# An antibody interface on the ribonuclease P protein component

The surface covered by this antibody Fv lay along a helix of the ribonuclease P protein component from Actinomycetes and extended onto a neighbouring strand and a glycine-rich loop. It mixed exposed hydrophobic side chains with charged ones.

Target sequence: MLPKQHKFTSPTDFSRTIKRGRRAGSRTVVVHLNEPDAGATPAHQGGPRVGLIVSKAVGNAVLRHRTSRRLRHVLASLFDALPPTVDIVVRALPASGGASSADLERDLRKALRRLGALHE

Starting design: VH: EVQLVQSGAEVKKPGASVKVSCKASGYTFFYRSIHWVRQAPGQGLEWIGGIFLLFDVTIYRRKFQGRVTMTADTSTSTVYMELSSLRSEDTAVYYCARSGRLALAYWGQGTLVTVSS VL: DVQVTQSPSSLSASVGDRVTITCRSSQSPSESGILYGLSWYLHKPGKAPQLLIYEASKRASGVPDRFSGSGSGTDFTLTISSLQPEDFATYYCMQLVYLEITFGQGTKVEIK

Predicted complex (target, then binder):
Amino acid sequence: MLPKQHKFTSPTDFSRTIKRGRRAGSRTVVVHLNEPDAGATPAHQGGPRVGLIVSKAVGNAVLRHRTSRRLRHVLASLFDALPPTVDIVVRALPASGGASSADLERDLRKALRRLGALHE
Amino acid sequence: EVQLVQSGAEVKKPGASVKVSCKASGYTFFYRSIHWVRQAPGQGLEWIGGIFLLFDVTIYRRKFQGRVTMTADTSTSTVYMELSSLRSEDTAVYYCARSGRLALAYWGQGTLVTVSS
Amino acid sequence: DVQVTQSPSSLSASVGDRVTITCRSSQSPSESGILYGLSWYLHKPGKAPQLLIYEASKRASGVPDRFSGSGSGTDFTLTISSLQPEDFATYYCMQLVYLEITFGQGTKVEIK
Repeated sequence: MLPKQHKFTSPTDFSRTIKRGRRAGSRTVVVHLNEPDAGATPAHQGGPRVGLIVSKAVGNAVLRHRTSRRLRHVLASLFDALPPTVDIVVRALPASGGASSADLERDLRKALRRLGALHE
Repeated sequence: EVQLVQSGAEVKKPGASVKVSCKASGYTFFYRSIHWVRQAPGQGLEWIGGIFLLFDVTIYRRKFQGRVTMTADTSTSTVYMELSSLRSEDTAVYYCARSGRLALAYWGQGTLVTVSS
Repeated sequence: DVQVTQSPSSLSASVGDRVTITCRSSQSPSESGILYGLSWYLHKPGKAPQLLIYEASKRASGVPDRFSGSGSGTDFTLTISSLQPEDFATYYCMQLVYLEITFGQGTKVEIK
């Protein structure tokens, strides 16, 4: 289990990213991206901050755990390419529970490119 | 300054296990992956696997699946690689390395593991 | 399974020579739709590997400008424009595809 100080650890951080950020949606995920003021958070200390929301809307516990694991693997593969100054929240949509890892990766990359957080 | 400091050399018998540590400093421990790479005598570099703590993701090269375990202790900023069922061909220098810019930017000093009867 | 082949396996050169090492991947990095990188490392006995080039062509911090990387698709090149005494070492390319890493077999650059 990761310590709280190294990931999104509060409802306020999630809410700020969702309310103040830009968003891009797809069939399986929605991505919110915010670039907070330099004085508000130490955004470039070690890289971007990323939060993941997989709610009961995705399915039962088995589907939620599998969807979360797949999305975490995709996010890990993209992390070094993300701007170090951003806060990102990835929300799994109901269709993600039945989606393959390839589908999740494609949708996540598309959303991140639309937000300007990923270049290829 | 980013530093990766590894545990000391080990001598093991076939069939035993070895656990090598890699203590990280100079960056936010959870934001970058740590990878393990080895070099056997007369051989090239061989990737073993990697751990990315922020996402709770661990990936092992297929060749090592079932014999390797990578863990971390967050209170000491230390990653561990344990290799079990050791054989003589596992004799190598083992490196930990931290990712950055889609590459392995920082390396530990290496740990010699010798497997002999 | 990504396979990475370096050429040549070894070479002999003199100080001042231009040296070229090639790296061929069995899978195109830019065509897979998977985020990845190609990087080059210098390795001397008794020392840890040192990153020289990342993202195929970008020099790491502190790496002299005599080192350059190029290439695309499946073929990549490391060039040392004027070999120096400290450049005699073994060189590795590395491909990162998704979360997996594959090293080339290495190229040993020896003094003639």

All structures were predicted by computation, and all outcomes were calculated from their interfaces rather than measured. Antibody residues are marked HC (heavy chain) or LC (light chain) and numbered sequentially along each chain; unmarked residues belong to the target. Each mutant was compared with the parent, the best design up to that point.

## The loop and the adjoining helix

The first mutant combined HC Y31G/L53A/G100T with LC Y98K. HC Tyr31 had rested against Gly46, Gly47 and Phe79, and LC Tyr98 against Ser77, while HC Gly100 grazed Asp80 and HC Leu53 had no lasting partner. Predicted affinity increased, and the mutant became the parent. In a shifted pose, HC Gly31 only brushed the target, whereas LC Lys98 kept Ser77 and formed a salt bridge with Glu105. That charge pair may have helped, although no swap was tested alone.

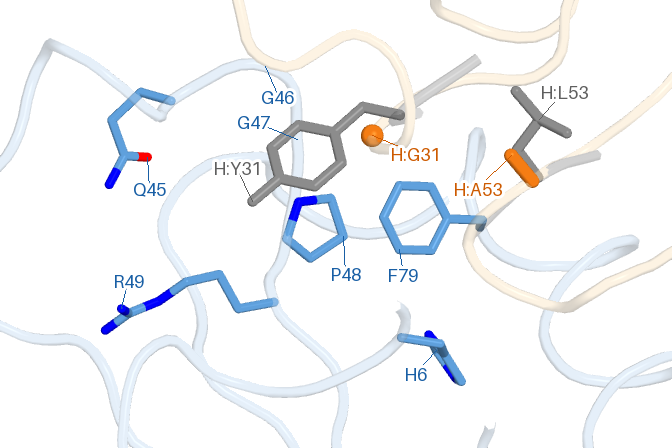
HC Y31G/L53A near target Gly46, Gly47 and Phe79, with old side chains in gray, new ones in orange and target residues in blue. The close-ups each come from a single predicted structure, whose polar contacts are dashed; some don't hold up in repeat predictions, and the text doesn't count them.

In HC R32K/F55R/V57N/T100H, the swaps reached the middle of the site. HC Phe55 had nestled among Val50, Arg72, Leu75, Ala76 and Phe79, with a backbone hydrogen bond to Arg72, and HC Val57 had touched His73 and Ala76. HC Arg32 had bonded to the Gly46 backbone and paired with Asp80, which HC Thr100 skimmed. The modelled interface deteriorated sharply, and no reliable pose emerged. Putting a charge on a largely hydrophobic patch was one plausible cause.

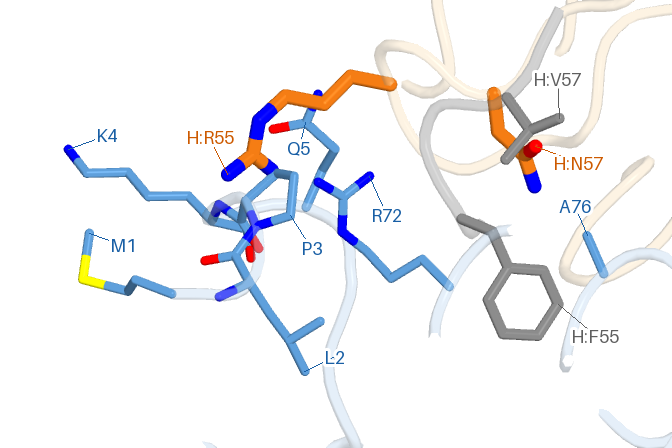
HC F55R/V57N, overlaid on the parent's pose, near target Arg72, Ala76 and Met1 to Gln5.

HC F55S/R101K with LC G33R replaced the same ring, along with residues that had only glancing contact: HC Arg101 with Asp80 and LC Gly33 with Glu120. This set was predicted to diminish binding greatly. The antibody could not be placed with confidence, perhaps because a small, polar serine left the patch uncovered.

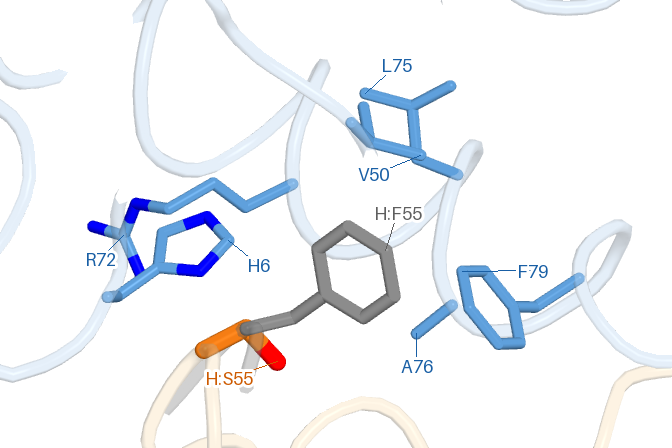
HC F55S, overlaid on the parent's pose, with target Val50, Arg72, Leu75, Ala76 and Phe79.

The next mutant carried HC R32Y/F55W/I59S and LC L99N. Besides HC Arg32 at Gly46 and Asp80 and HC Phe55 on its patch, it replaced HC Ile59, which touched His73, and LC Leu99, which lay on Ala76 and Ser77. Predicted affinity fell steeply, leaving the pose uncertain. Tryptophan may have been too bulky, though the lost aliphatic contacts along the helix could equally have been responsible.

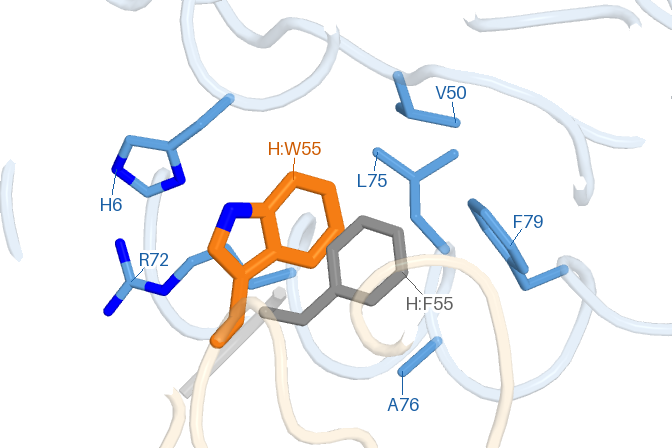
HC F55W beside target Val50, Arg72, Leu75, Ala76 and Phe79.

## The helix flanks and Asp80

HC V57Y/R101Y was combined with LC S32T/L99V. HC Val57 and LC Leu99 had shared Ala76, reaching His73 and Ser77 respectively; HC Arg101 grazed Asp80, and LC Ser32 made no regular contact. The swaps were predicted to be very harmful, and the complex had no dependable arrangement. Since HC Phe55 was retained, the ring evidently did not suffice, and the fit of neighbouring side chains against the helix may also have mattered.

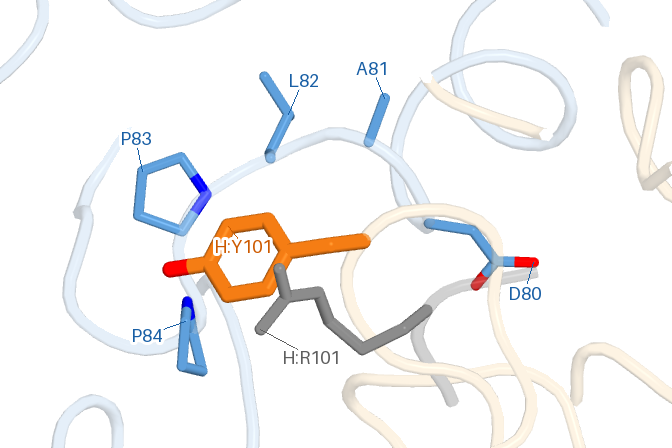
HC R101Y beside the target segment from Asp80 to Pro84.

HC F30L with LC L35S/L96R changed residues that had no stable contact in the parent. The modelled interface improved, and these swaps were carried forward. LC Arg96 now formed a salt bridge with Asp80. Elsewhere, HC Arg32 met Phe79, HC Val57 met Arg72 and LC Leu99 met His73, while HC Phe52 left Phe79. A long cationic side chain reaching a carboxylate offered the simplest explanation, without excluding the other swaps.

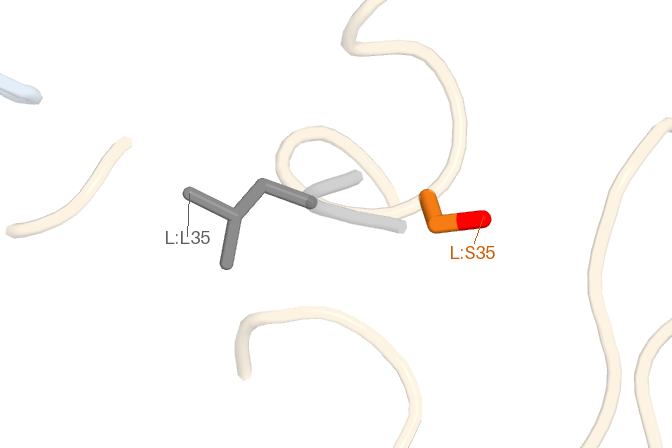
LC L35S, with the old binder overlaid on the new pose and no target residue near enough to draw.

HC T28S/R32W/F55E/D56N followed. HC Arg32 had engaged Phe79 and Asp80, HC Phe55 had covered its patch, and HC Asp56 had made a backbone hydrogen bond to Arg72; HC Thr28 had no consistent partner. Predicted affinity decreased markedly, with no trustworthy pose to inspect. Burying glutamate beside Val50 and Leu75 would probably have been costly, even with Arg72 nearby.

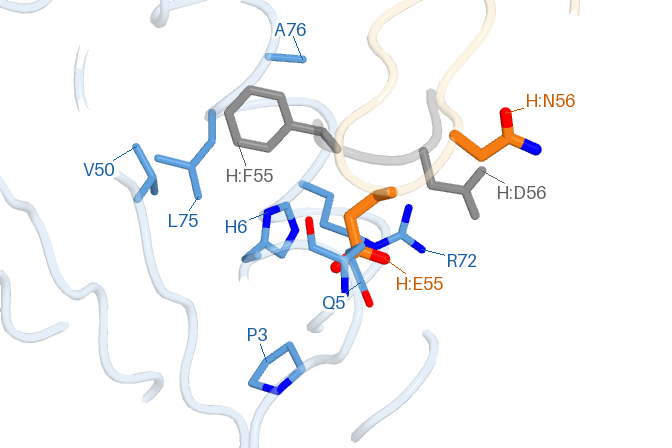
HC F55E/D56N, overlaid on the parent's pose, near target Val50, Arg72, Leu75 and Ala76.

## Phe79, the strand and the loop

Another mutant joined HC L54H/T100I to LC Y36N/K98L. HC Leu54 had leaned on Phe79 and LC Lys98 had paired with Glu105, whereas HC Thr100 only brushed Asp80 and LC Tyr36 lacked a steady contact. A large loss of binding was predicted, and the pose was unresolved. Removing the salt bridge and setting a more polar residue against Phe79 were both reasonable suspects.

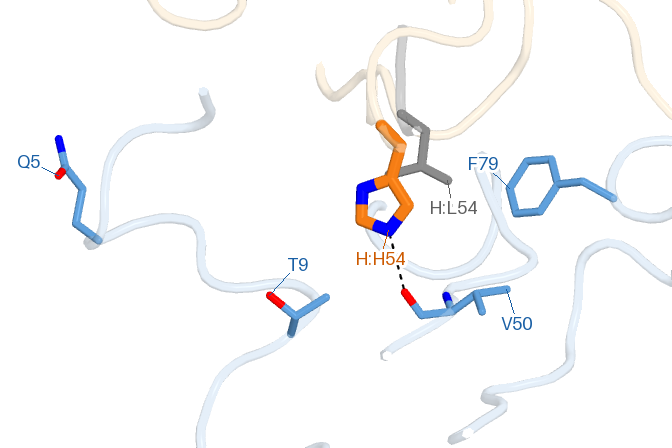
HC L54H near target Gln5, Thr9, Val50 and Phe79.

HC T28N/F52Y/L54M with LC I34L also replaced the leucine on Phe79, together with HC Phe52 on Ala76. Neither HC Thr28 nor LC Ile34 had a persistent contact. This combination was predicted to boost binding and became the parent. HC Met54 spanned Arg49, Val50 and Phe79, HC Asn28 touched Gly46, and HC Tyr52 stayed on Ala76.

As the pose shifted, HC Ser33 gained a hydrogen bond to Asp80, HC Val57 reached Ala76 and HC Leu102 reached Ala81. HC Arg32 lost its hold on Phe79 and Asp80, and HC Asp56 its bond to Arg72. Methionine, flexible and unbranched, may have contributed by extending nonpolar contact onto the strand.

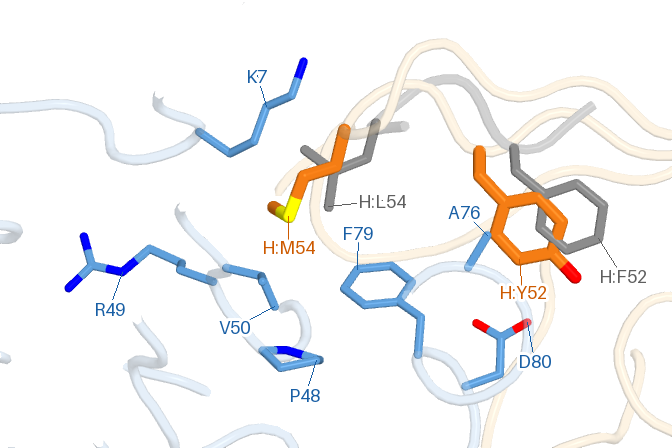
HC F52Y/L54M with target Arg49, Val50, Ala76 and Phe79.

HC R32Y/S33G came with LC A56T/I101L. By now HC Arg32 only skimmed the loop from Gln45 to Pro48, Phe79 and Pro84, while HC Ser33 bonded to Asp80; neither LC residue had a regular partner. The swaps were predicted to be helpful and were kept. HC Tyr32 lay against Gly46 and Gly47 and hydrogen-bonded to the Gly47 backbone. HC Tyr52 gained Phe79, and backbone hydrogen bonds linked HC Asp56 to Arg72 and HC Leu102 to Asp80. The serine's bond disappeared, as did the packing of HC Leu102 against Ala81 and LC Arg96 against Asp80, although the latter pair kept its salt bridge.

Glycines leave backbone exposed, which plausibly suited a flat ring bearing a hydroxyl. The earlier mutant containing HC R32Y had differed in both its parent and its accompanying swaps, which could account for its poor showing.

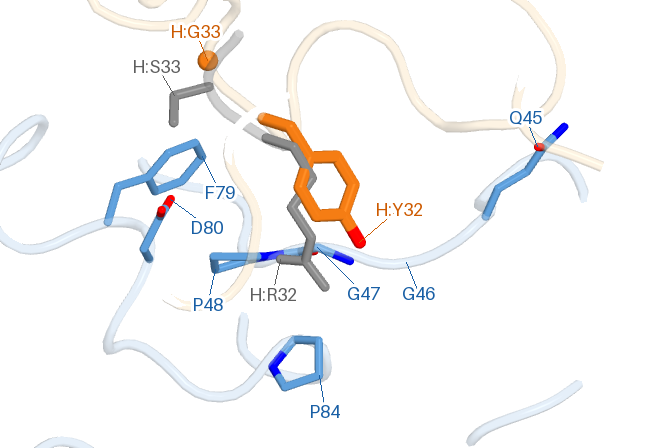
HC R32Y/S33G beside target Gly46, Gly47, Phe79 and Asp80.

## The hydrophobic patch and its rim

HC Y27S/F55N/V57T with LC Y36I altered the ring on the patch and HC Val57, which lay along Arg72, His73 and Ala76. Neither replaced tyrosine had made lasting contact. The modelled interface deteriorated severely and yielded no convincing pose. Threonine resembles valine in shape, so added polarity or the missing ring seemed likelier causes than crowding.

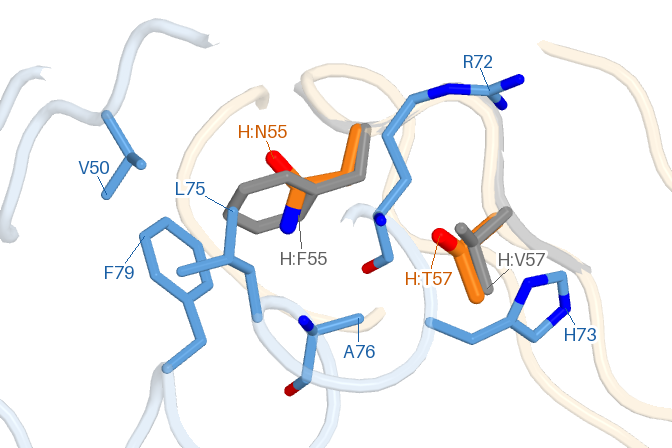
HC F55N/V57T, overlaid on the parent's pose, with target Val50, Arg72, His73, Ala76 and Phe79.

In HC F29V/Y32Q with LC L38I/K98G, the contacts at stake were those of HC Tyr32 with Gly46 and Gly47 and of LC Lys98 with Glu105; the other positions had no steady partners. Predicted affinity decreased greatly. HC Gln32 merely grazed Asp80, and LC Gly98 Ser77. HC Tyr52 lost Phe79 and HC Leu102 its bond to Asp80, although LC Leu99 gained His73. Releasing both the loop and Glu105 probably explained the decline.

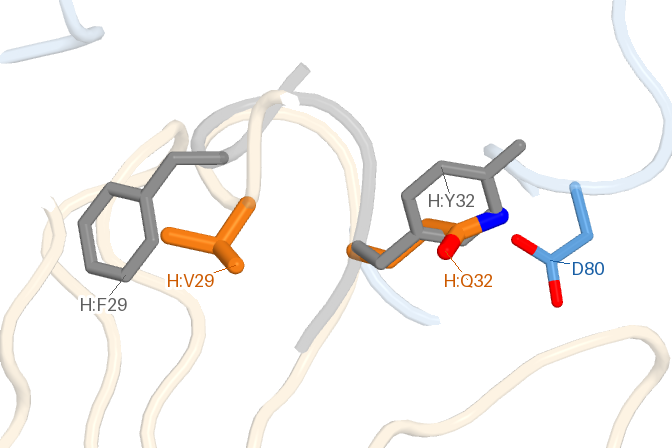
HC F29V/Y32Q with target Asp80, the old binder overlaid on the new pose.

HC G31Y/Y32T/F55L was paired with LC L99S. HC Gly31 had brushed Gly47, Pro48 and Phe79, HC Tyr32 had held the loop, HC Phe55 the patch, and LC Leu99 Ala76 and Ser77. The set was predicted to be strongly harmful. HC Tyr31 took over the loop packing without the hydrogen bond, and HC Thr32 hardly reached the target. HC Leu55 kept Leu75, Ala76 and the backbone bond to Arg72 but missed Val50 and Phe79, while HC Leu102 let go of Asp80. New hydrogen bonds from LC Ser99 and LC Arg96 to the helix backbone apparently could not compensate.

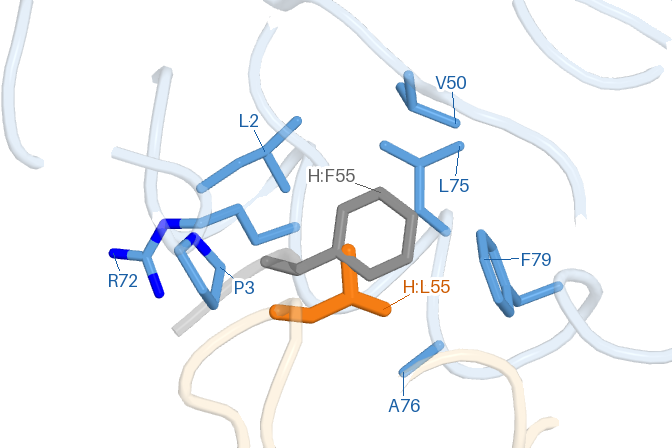
HC F55L among target Val50, Arg72, Leu75, Ala76 and Phe79.

HC Y52M/F55T/D56E with LC L99A replaced HC Tyr52 on Ala76 and Phe79, HC Phe55 on the patch, HC Asp56 at Arg72, and LC Leu99 on Ala76 and Ser77. Binding was predicted to diminish substantially. Without a credible pose, contacts could not explain the result, though thinner hydrophobic cover around Ala76 was a possibility.

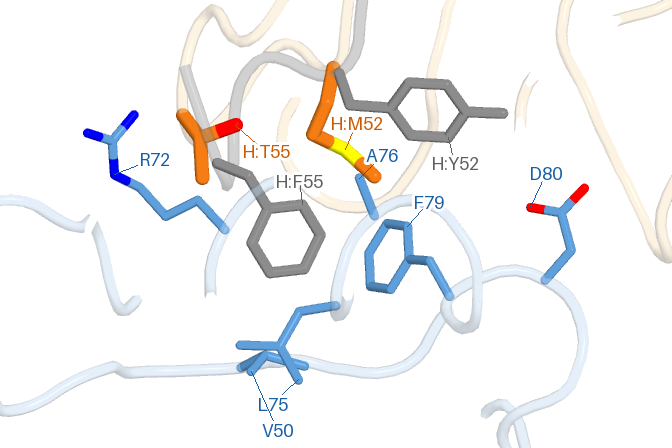
HC Y52M/F55T, overlaid on the parent's pose, near target Val50, Arg72, Ala76 and Phe79.

## The interface as a whole

The best design was the parent established by HC R32Y/S33G and LC A56T/I101L, and its predicted binding was far better than that of the start. Altogether it carried HC T28N/F30L/Y31G/R32Y/S33G/F52Y/L53A/L54M/G100T and LC I34L/L35S/A56T/L96R/Y98K/I101L.

Final design: VH: EVQLVQSGAEVKKPGASVKVSCKASGYNFLGYGIHWVRQAPGQGLEWIGGIYAMFDVTIYRRKFQGRVTMTADTSTSTVYMELSSLRSEDTAVYYCARSTRLALAYWGQGTLVTVSS VL: DVQVTQSPSSLSASVGDRVTITCRSSQSPSESGLSYGLSWYLHKPGKAPQLLIYETSKRASGVPDRFSGSGSGTDFTLTISSLQPEDFATYYCMQRVKLELTFGQGTKVEIK

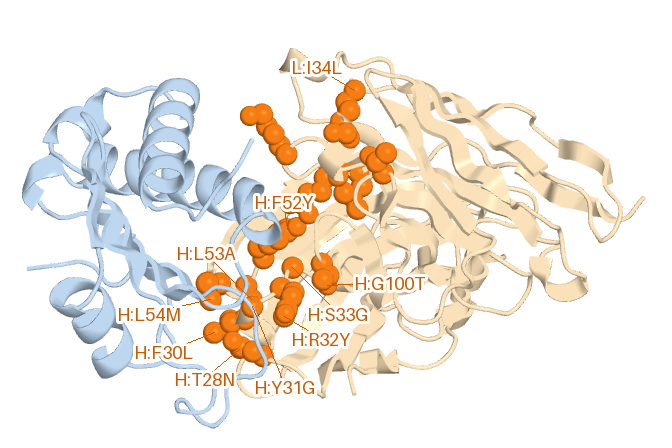
The final complex, with the target in pale blue, the binder in pale orange and side chains that differ from the start as orange spheres.

The predictions favored a hydrophobic centre, with HC Phe55 on the patch formed by Val50, Arg72, Leu75, Ala76 and Phe79. Around it they favored aromatic HC Tyr52, flexible HC Met54 reaching the strand, and aliphatic HC Val57 and LC Leu99 along the helix. At the rim they preferred HC Tyr32 on the glycine loop and positive charges facing the target's acids, LC Arg96 at Asp80 and LC Lys98 at Glu105. Hydrogen bonds from HC Asp56 to Arg72, and from HC Ser99 and HC Leu102 to Asp80, completed the interface.

The predictions disfavored every mutant that replaced HC Phe55, even with leucine or tryptophan, and every one that replaced HC Val57, LC Leu99 or, once present, HC Tyr32 or LC Lys98. Because swaps always came in groups, these preferences remained inferences, but they argued against making the centre smaller or more polar and against giving up the loop and charge contacts around it.